# A minibinder for an AraC effector-binding domain

A methionine on one of the target's helices meets two binder helices at once. Histidines lie nearby, and neighbouring strands present a phenylalanine, a tyrosine and an arginine. The target is an AraC effector-binding domain-containing protein from Hyphomicrobiales, and the binder has 90 residues.

Target: MLTEPKIITKPAQPYAAIILELTQPEIAETAPPLTDDVIRWVKAKGGKMSGPPFFNYVAFAPGGRMTMQVGMPTTTVLPRDEQVSTGTLPGGRYASLTHTGPYHELHEANMKLGTWVKAQGLTLDGTLVGDCYIGTNRIEIYRKDPGEDPSGDPVTEVAFRLAD

Starting binder: MSKLEKKLEKLEKEVKKLIKKTNKEAEKIAKDKKLRKKFFKKVAKLMEKVEDLRKEIDEDDPQMLMMLLEFETFLLAIKHRVQKLVKEQQ

In silico complex, binder last:
Amino acid sequence: MLTEPKIITKPAQPYAAIILELTQPEIAETAPPLTDDVIRWVKAKGGKMSGPPFFNYVAFAPGGRMTMQVGMPTTTVLPRDEQVSTGTLPGGRYASLTHTGPYHELHEANMKLGTWVKAQGLTLDGTLVGDCYIGTNRIEIYRKDPGEDPSGDPVTEVAFRLAD
Amino acid sequence: MSKLEKKLEKLEKEVKKLIKKTNKEAEKIAKDKKLRKKFFKKVAKLMEKVEDLRKEIDEDDPQMLMMLLEFETFLLAIKHRVQKLVKEQQ
């Protein structure tokens, strides 16, 4: 189930994340365990999480290659190290919709939102570096997952930051 | 609308249709030898169209390039999903 796309304003959001380069087939086995690693790292640094986990797709390259952040929002920006990066997700206008259902349907959610942005005449916040696209930001926010309530469907927000 | 934009729209429709069909029928496609052979041929053909269109894009259109890169990513994802289901049958 997909909500109708809309424009929302998000505040700037401190975060901690592990950055990795992979292809789409590798995400399901590789990325979710890293969320637990980020959580442990934040706690070990004396920090606090301030919301649900997210994946941020920061770069796309030919051959299905991506750079993504596996992250947790935090209350403050913590000092980074070689394992975990930190920073602030920019606030501003995001095109957003919410998907309720299995994660394999998230491709339809992403395409619906992208089509809607184009149809509205809106511009995504991103640029080209060679034949690669660098975006800030294209986010999946896991607002409800099966680990929290196995009887309920997953709830995932998809949000694309818009250019001003 | 430019010729390139028309090609992109047509490709987008083909990619969406295949993704939607796969999300509904992945197990059926994997189970039937004729359906999965046709599926893998369709994925390969759409991947070739993505590559060809990417070569036609001037480097000053980041949104069009992003759409093509996204199509490639999603085609690989559904290909992998069907491949995994085929392996699980054996």
């Amino acid at each position: 189930m997909l909500t109708e796309p809309k424009i929302i304003t998000k505040p700037a959001q401190p975060y901690a994340a592990i950055i990795l380069e992979l292809t789409q087939p590798e995400i399901a086995e590789t990325a979710p365990p890293l969320t637990d690693d980020v959580i442990r790292w934040v706690k070990a640094k004396g920090g606090k999480m301030s919301g649900p986990p997210f994946f941020n797709y920061v770069a796309f390259a030919p051959g299905g290659r991506m750079t993504m952040q596996v992250g947790m929002p935090t209350t403050t920006v913590l000092p980074r190290d070689e394992q975990v990066s930190t920073g602030t997700l920019p606030g501003g206008r995001y095109a957003s919709l919410t998907h309720t259902g299995p994660y394999h349907e998230l491709h339809e959610a992403n395409m619906k939102l992208g089509t809607w942005v184009k149809a509205q005449g809106l511009t995504l916040d991103g640029t080209l570096v060679g034949d690669c696209y660098i975006g800030t930001n294209r986010i999946e926010i896991y607002r409800k997952d099966p680990g929290e309530d196995p009887s309920g469907d997953p709830v995932t927000e998809v949000a694309f930051r818009l250019a001003d | 609308m430019s010729k390139l934009e028309k090609k992109l729209e047509k490709l987008e429709k083909e990619v969406k249709k295949l993704i939607k069909k796969t999300n509904k029928e992945a197990e059926k496609i994997a189970k039937d030898k004729k359906l999965r052979k046709k599926f893998f041929k369709k994925v390969a053909k759409l991947m070739e169209k993505v590559e060809d269109l990417r070569k036609e894009i001037d480097e000053d259109d980041p949104q069009m390039l992003m759409m093509l890169l996204e199509f490639e990513t999603f085609l690989l994802a559904i290909k992998h999903r069907v491949q995994k289901l085929v392996k699980e049958q054996q």

All structures and binding effects here are model predictions, so experiments might show otherwise. Each design makes substitutions in the baseline, the best binder so far.

## Methionine 66 to leucine, phenylalanine 74 to tyrosine

On the binder's third helix, Met66 touches target Phe60, Tyr133 and Arg138, while Phe74 touches target His107, Asn110 and Met111. The pair is predicted to strengthen binding and becomes the baseline. Leu66 keeps Phe60 and Tyr133, and Tyr74 keeps His107 and Met111. Both preserve nonpolar packing, but the contacts do not explain the gain, and neither earns individual credit.

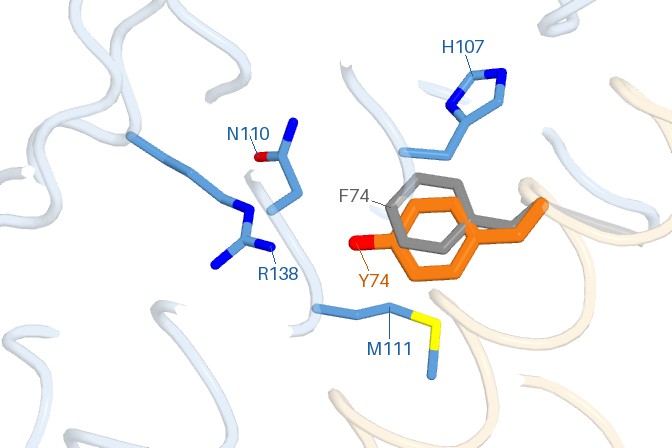
Phenylalanine 74 to tyrosine near target His107, Asn110, Met111 and Arg138, with the old side chain gray, the new orange and the target blue. These views use one predicted model apiece and draw its polar contacts as dashes; some don't hold up in repeat predictions, and the text doesn't count them.

## Tyrosine 74 to glycine

Binder Tyr74 rests against target His107 and Met111. Against the baseline, the modelled variant binds far worse. No reliable pose emerges, probably because glycine removes the ring's packing and destabilizes the helix.

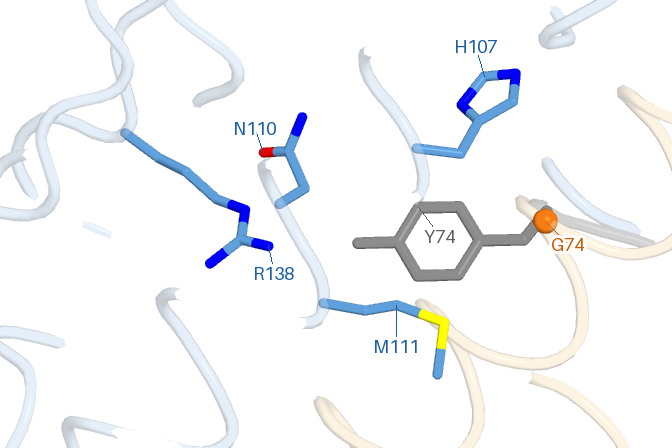
Tyrosine 74 to glycine, overlaid on the baseline pose near target His107 and Met111.

## Histidine 80 to glutamate, arginine 81 to tyrosine

Late in the third helix, binder His80 touches target Pro25, and Arg81 touches target His104. These substitutions should make binding much weaker. The binder cannot be placed with confidence. Losing a positive charge while adding a negative one may matter, but the effects are inseparable here.

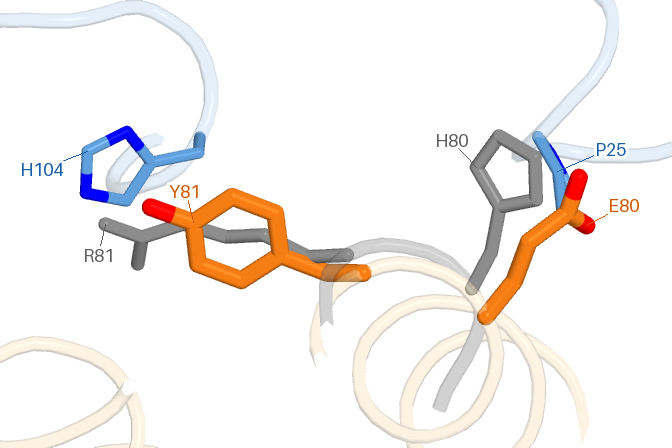
Histidine 80 to glutamate and arginine 81 to tyrosine, with target Pro25 and His104.

## Proline 62 to isoleucine, glutamate 72 to valine

Binder Pro62 starts the third helix against target Leu128 and Tyr133, while Glu72 hydrogen-bonds to the backbone of target Gly63. In silico, affinity declines sharply. The pose is uncertain. Valine cannot form that side-chain bond, though losing proline's rigidity could also contribute.

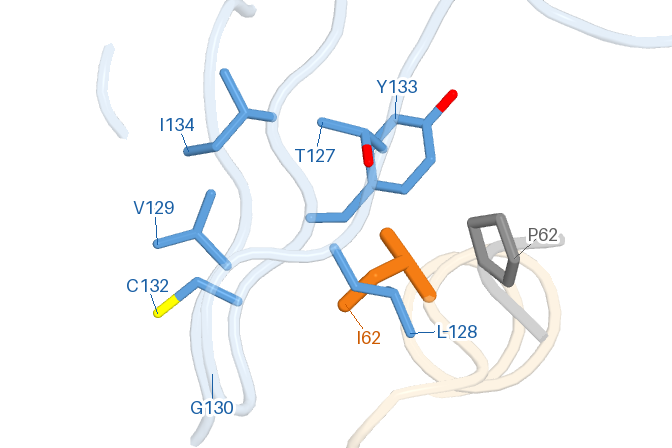
Proline 62 to isoleucine, overlaid on the baseline pose near target Thr127, Leu128 and Tyr133.

## Isoleucine 19 to histidine, histidine 80 to threonine

Ile19, on the binder's first helix, grazes target His107, Glu108 and Met111; His80 touches target Pro25. Incorporating both substitutions is expected to reduce affinity. His19 packs against His107 and Met111, and Thr80 retains Pro25, but binder Val15 and Phe71 lose Met111. The new ring may displace better nonpolar partners.

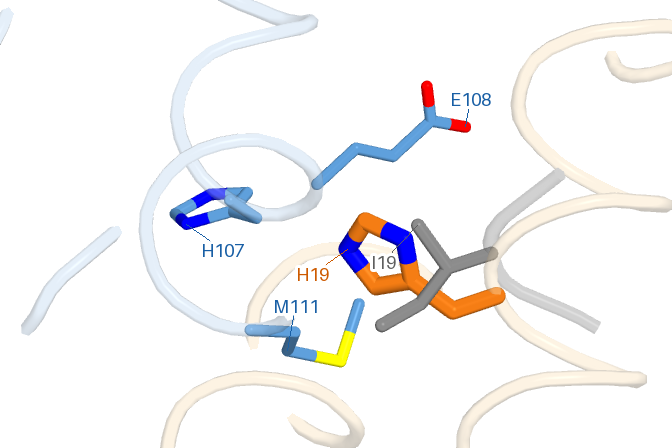
Isoleucine 19 to histidine, with target His107, Glu108 and Met111.

## Threonine 73 to valine

Binder Thr73, midway along the third helix, touches target Gly64 and Met66. The substitution is predicted to weaken binding greatly. No dependable pose remains. Valine is similar in size, so the hydroxyl may matter, although no hydrogen bond to the target accounts for this.

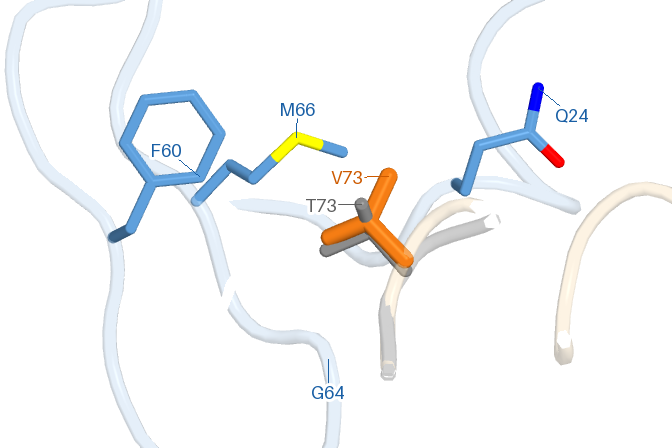
Threonine 73 to valine, overlaid on the baseline pose near target Gln24, Phe60, Gly64 and Met66.

## Leucine 66 to lysine

Binder Leu66 lies against target Phe60 and Tyr133. The lysine variant binds far worse in the model. It adopts a different pose, with Lys66 forming a salt bridge to target Asp125 but approaching the like-charged Arg161. The original aromatic patch probably accommodates charge poorly.

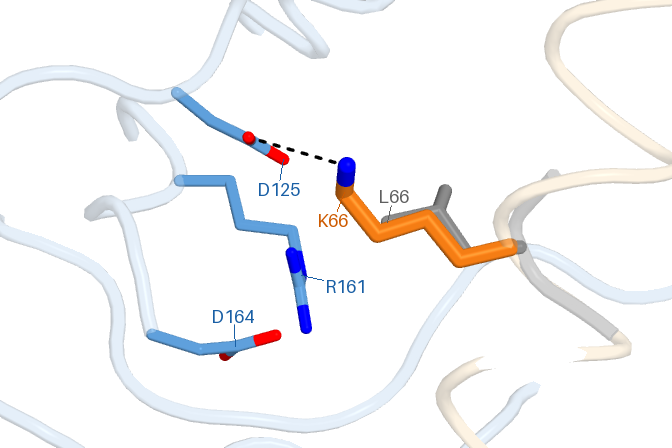
Leucine 66 to lysine near target Asp125, Arg161 and Asp164, with the old binder overlaid on the new pose.

## Asparagine 23 to lysine, arginine 81 to threonine

Asn23, on the binder's first helix, touches target His104 and Glu105 and hydrogen-bonds to Glu108. Binder Arg81 also touches His104. Together the substitutions should loosen binding considerably. The model finds no convincing placement, perhaps because both partners of His104 change at once.

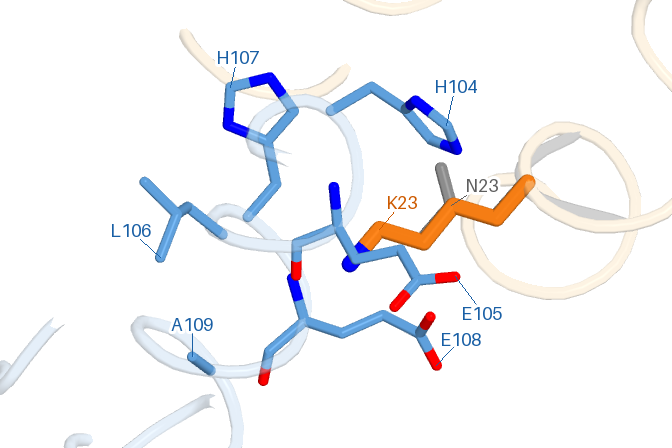
Asparagine 23 to lysine, overlaid on the baseline pose near target His104, Glu105 and Glu108.

## Glutamine 63 to phenylalanine

Binder Gln63, early in the third helix, touches target Leu124. Computed affinity is about on par with the baseline, which stays. Phe63 keeps Leu124 and reaches target Lys118, suggesting room for a ring but little reward.

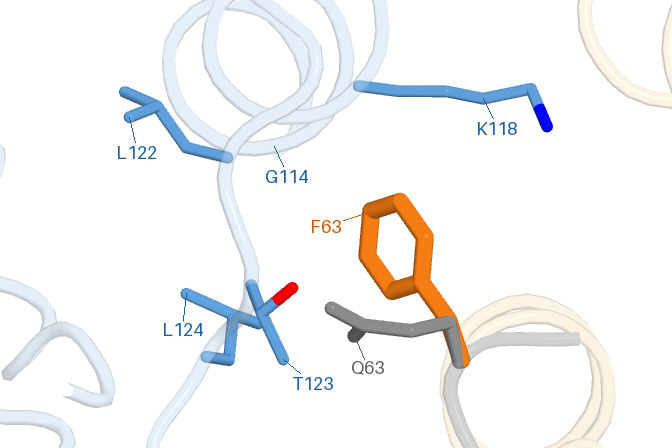
Glutamine 63 to phenylalanine near target Lys118 and Leu124.

## Phenylalanine 71 to leucine

Binder Phe71 leans on target Met111. Leucine is expected to reduce affinity. It only brushes Met111, while binder Val15 loses that residue and Lys16 loses its hydrogen bond to target Thr115. The larger ring may help seat both helices.

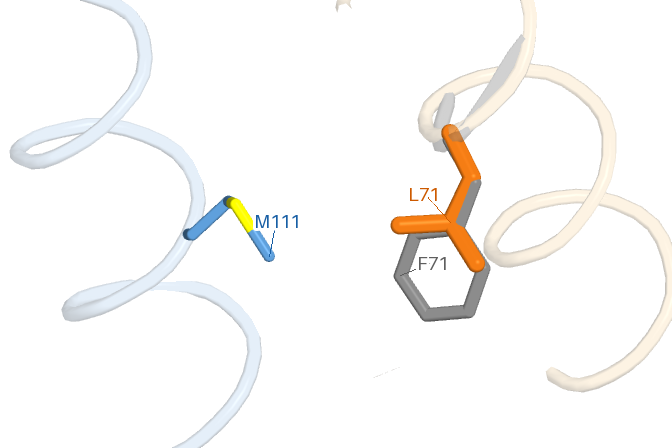
Phenylalanine 71 to leucine, with target Met111.

## Leucine 66 to serine, leucine 76 to aspartate

Binder Leu66 covers target Phe60 and Tyr133, while Leu76 skims target Pro25, Gly63 and Gly64. The pair is predicted to weaken binding severely. The pose becomes unreliable. Serine probably covers the rings poorly, and aspartate's charge may add a penalty.

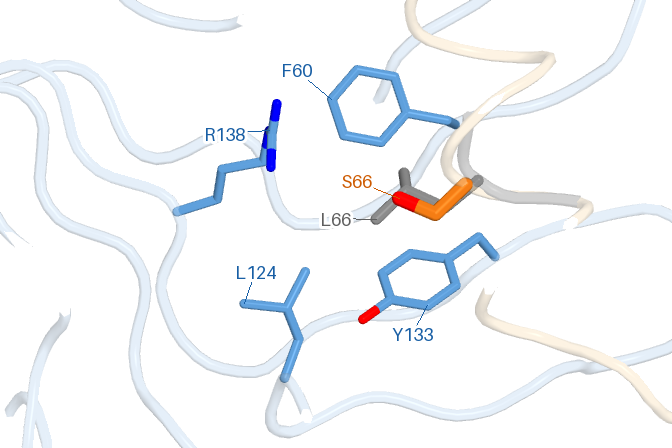
Leucine 66 to serine, overlaid on the baseline pose near target Phe60, Leu124, Tyr133 and Arg138.

## Arginine 81 to histidine

Binder Arg81 lies against target His104. Relative to the baseline, the modelled variant binds far worse. It has no trustworthy pose. This lone substitution suggests that arginine's reach or charge matters, consistent with the tyrosine and threonine designs.

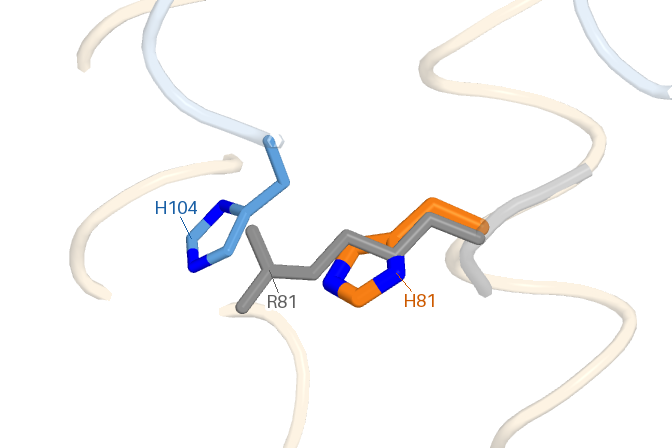
Arginine 81 to histidine, with target His104.

## Asparagine 23 to histidine, aspartate 60 to tyrosine

Binder Asn23 touches target His104 and Glu105 and hydrogen-bonds to Glu108; Asp60, in a binder loop, has no lasting target contact. These substitutions should make binding weaker. His23 bonds to the His104 backbone instead of Glu108, and Tyr60 reaches target Leu128. The lost bond may outweigh these additions, though either substitution could be responsible.

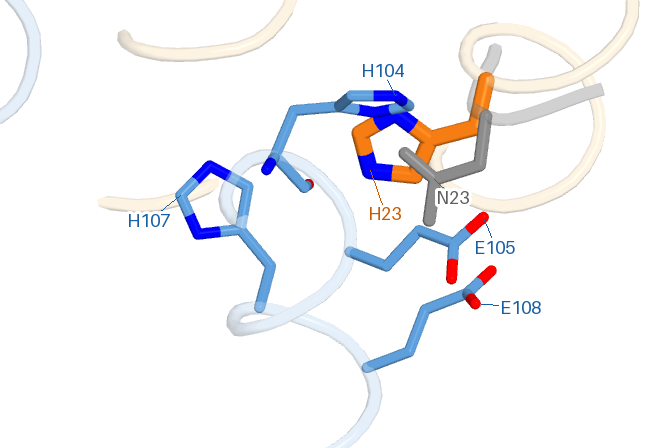
Asparagine 23 to histidine near target His104, Glu105, His107 and Glu108.

## Glutamate 72 to glycine

Binder Glu72 touches target Gly63 and Gly64, hydrogen-bonding to the Gly63 backbone. In silico, affinity falls steeply. Gly72 makes no persistent contact, and binder Pro62 loses target Leu128. Despite new contacts elsewhere, the glutamate appears to be an important anchor.

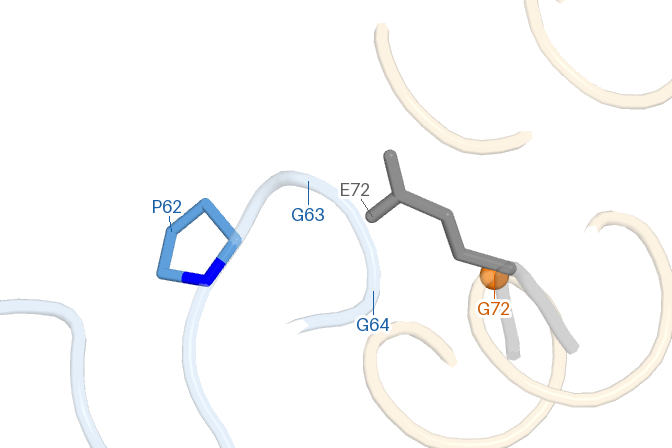
Glutamate 72 to glycine near target Pro62, Gly63 and Gly64.

## Glutamate 12 to lysine, glutamate 72 to threonine

Glu12, on the binder's first helix, hydrogen-bonds to target Thr115, and Glu72 to the target's Gly63 backbone. Incorporating both substitutions is expected to cut affinity sharply. No credible pose is found. Threonine, like valine and glycine, probably cannot reach that backbone; the lysine's share is unknown.

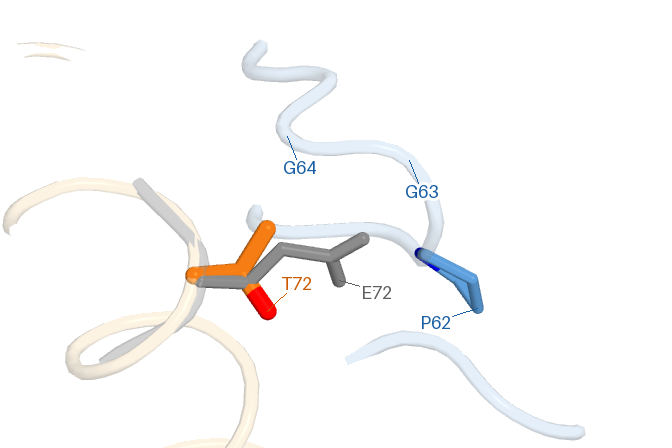
Glutamate 72 to threonine, overlaid on the baseline pose near target Pro62, Gly63 and Gly64.

## Glutamate 70 to leucine

Binder Glu70, on the third helix, forms a salt bridge with target Arg138. The substitution is predicted to strengthen binding and joins the baseline. Leu70 still packs against Arg138 and adds target Phe60. Covering that ring plausibly repays more than a salt bridge, whose charges must shed water to pair.

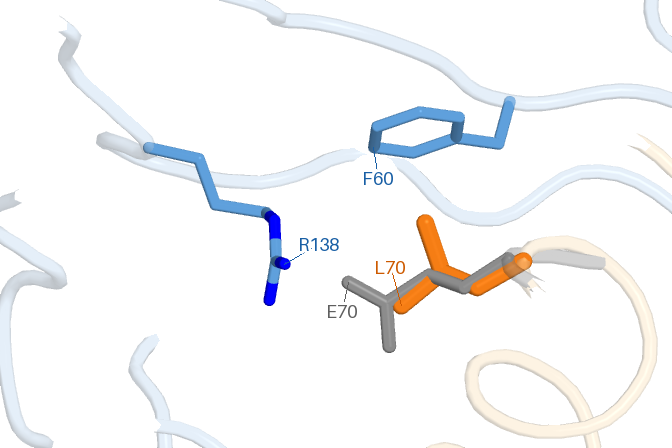
Glutamate 70 to leucine, with target Phe60 and Arg138.

## Methionine 67 to glutamate, tyrosine 74 to asparagine

Binder Met67 grazes target Lys118, while Tyr74 rests on target His107 and Met111. The modelled variant binds worse than the baseline. Glu67 gains a salt bridge with Lys118, but Asn74 makes only faint contact with the tyrosine's partners. As with glycine, the missing ring is the likely cost, though it is not isolated here.

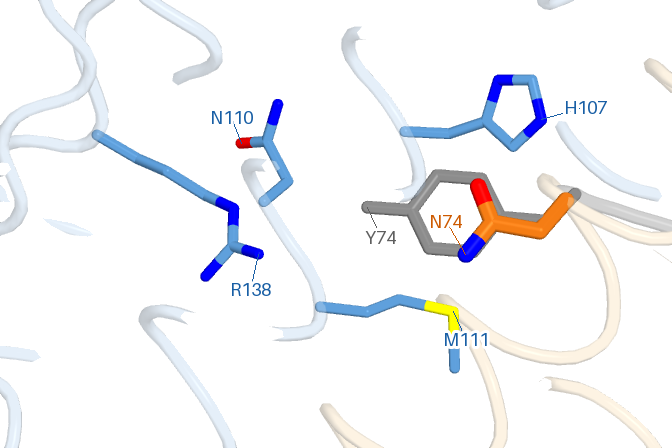
Tyrosine 74 to asparagine near target His107, Asn110, Met111 and Arg138.

## Lysine 24 to arginine

Lys24, on the binder's first helix, has no regular target contact. Arginine should make binding essentially no different, and the baseline stays. Arg24 also remains clear of the target, which likely explains the indifference.

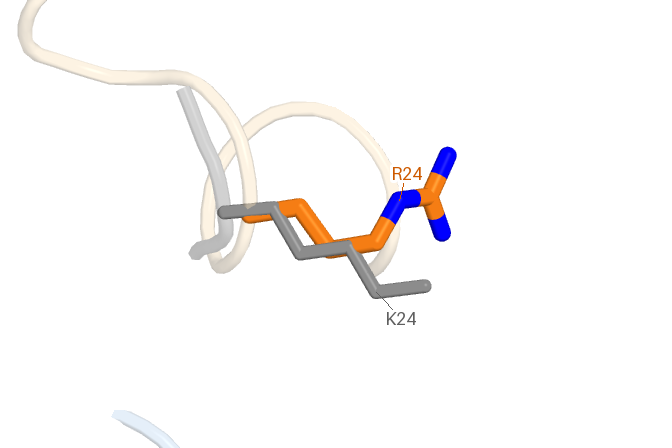
Lysine 24 to arginine, with no target residue close enough to draw.

## What the predictions favor

The best design carries methionine 66 to leucine, glutamate 70 to leucine and phenylalanine 74 to tyrosine. It is predicted to bind far better than the starting binder, with a confidently modelled interface.

Final binder: MSKLEKKLEKLEKEVKKLIKKTNKEAEKIAKDKKLRKKFFKKVAKLMEKVEDLRKEIDEDDPQMLLMLLLFETYLLAIKHRVQKLVKEQQ

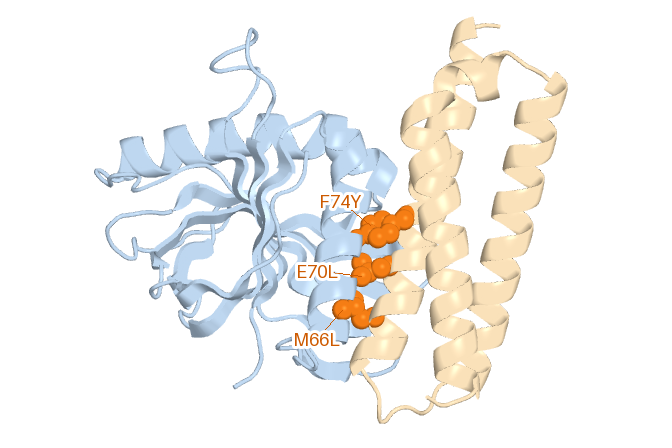
The final complex, with the target pale blue, the binder pale orange and side chains that differ from the start as orange spheres.

The binder's third helix carries most of the interface. The predictions favor leucines at binder positions 66 and 70 over target Phe60, and aromatic rings at 71 and 74 against target Met111. Around these, they favor keeping binder Glu72 for the target's Gly63 backbone, Thr73 near target Gln24, and Arg81 against target His104. Binder Glu12, Asn23, Pro62 and His80 also make contacts, but the evidence for keeping them comes only from paired substitutions.

Binder positions 24 and 63 tolerate the replacements tried. The predictions argue against charge at 66, smaller side chains at 71, 72, 74 or 81, and valine at 73. They also caution against giving up nonpolar packing for a salt bridge on this surface.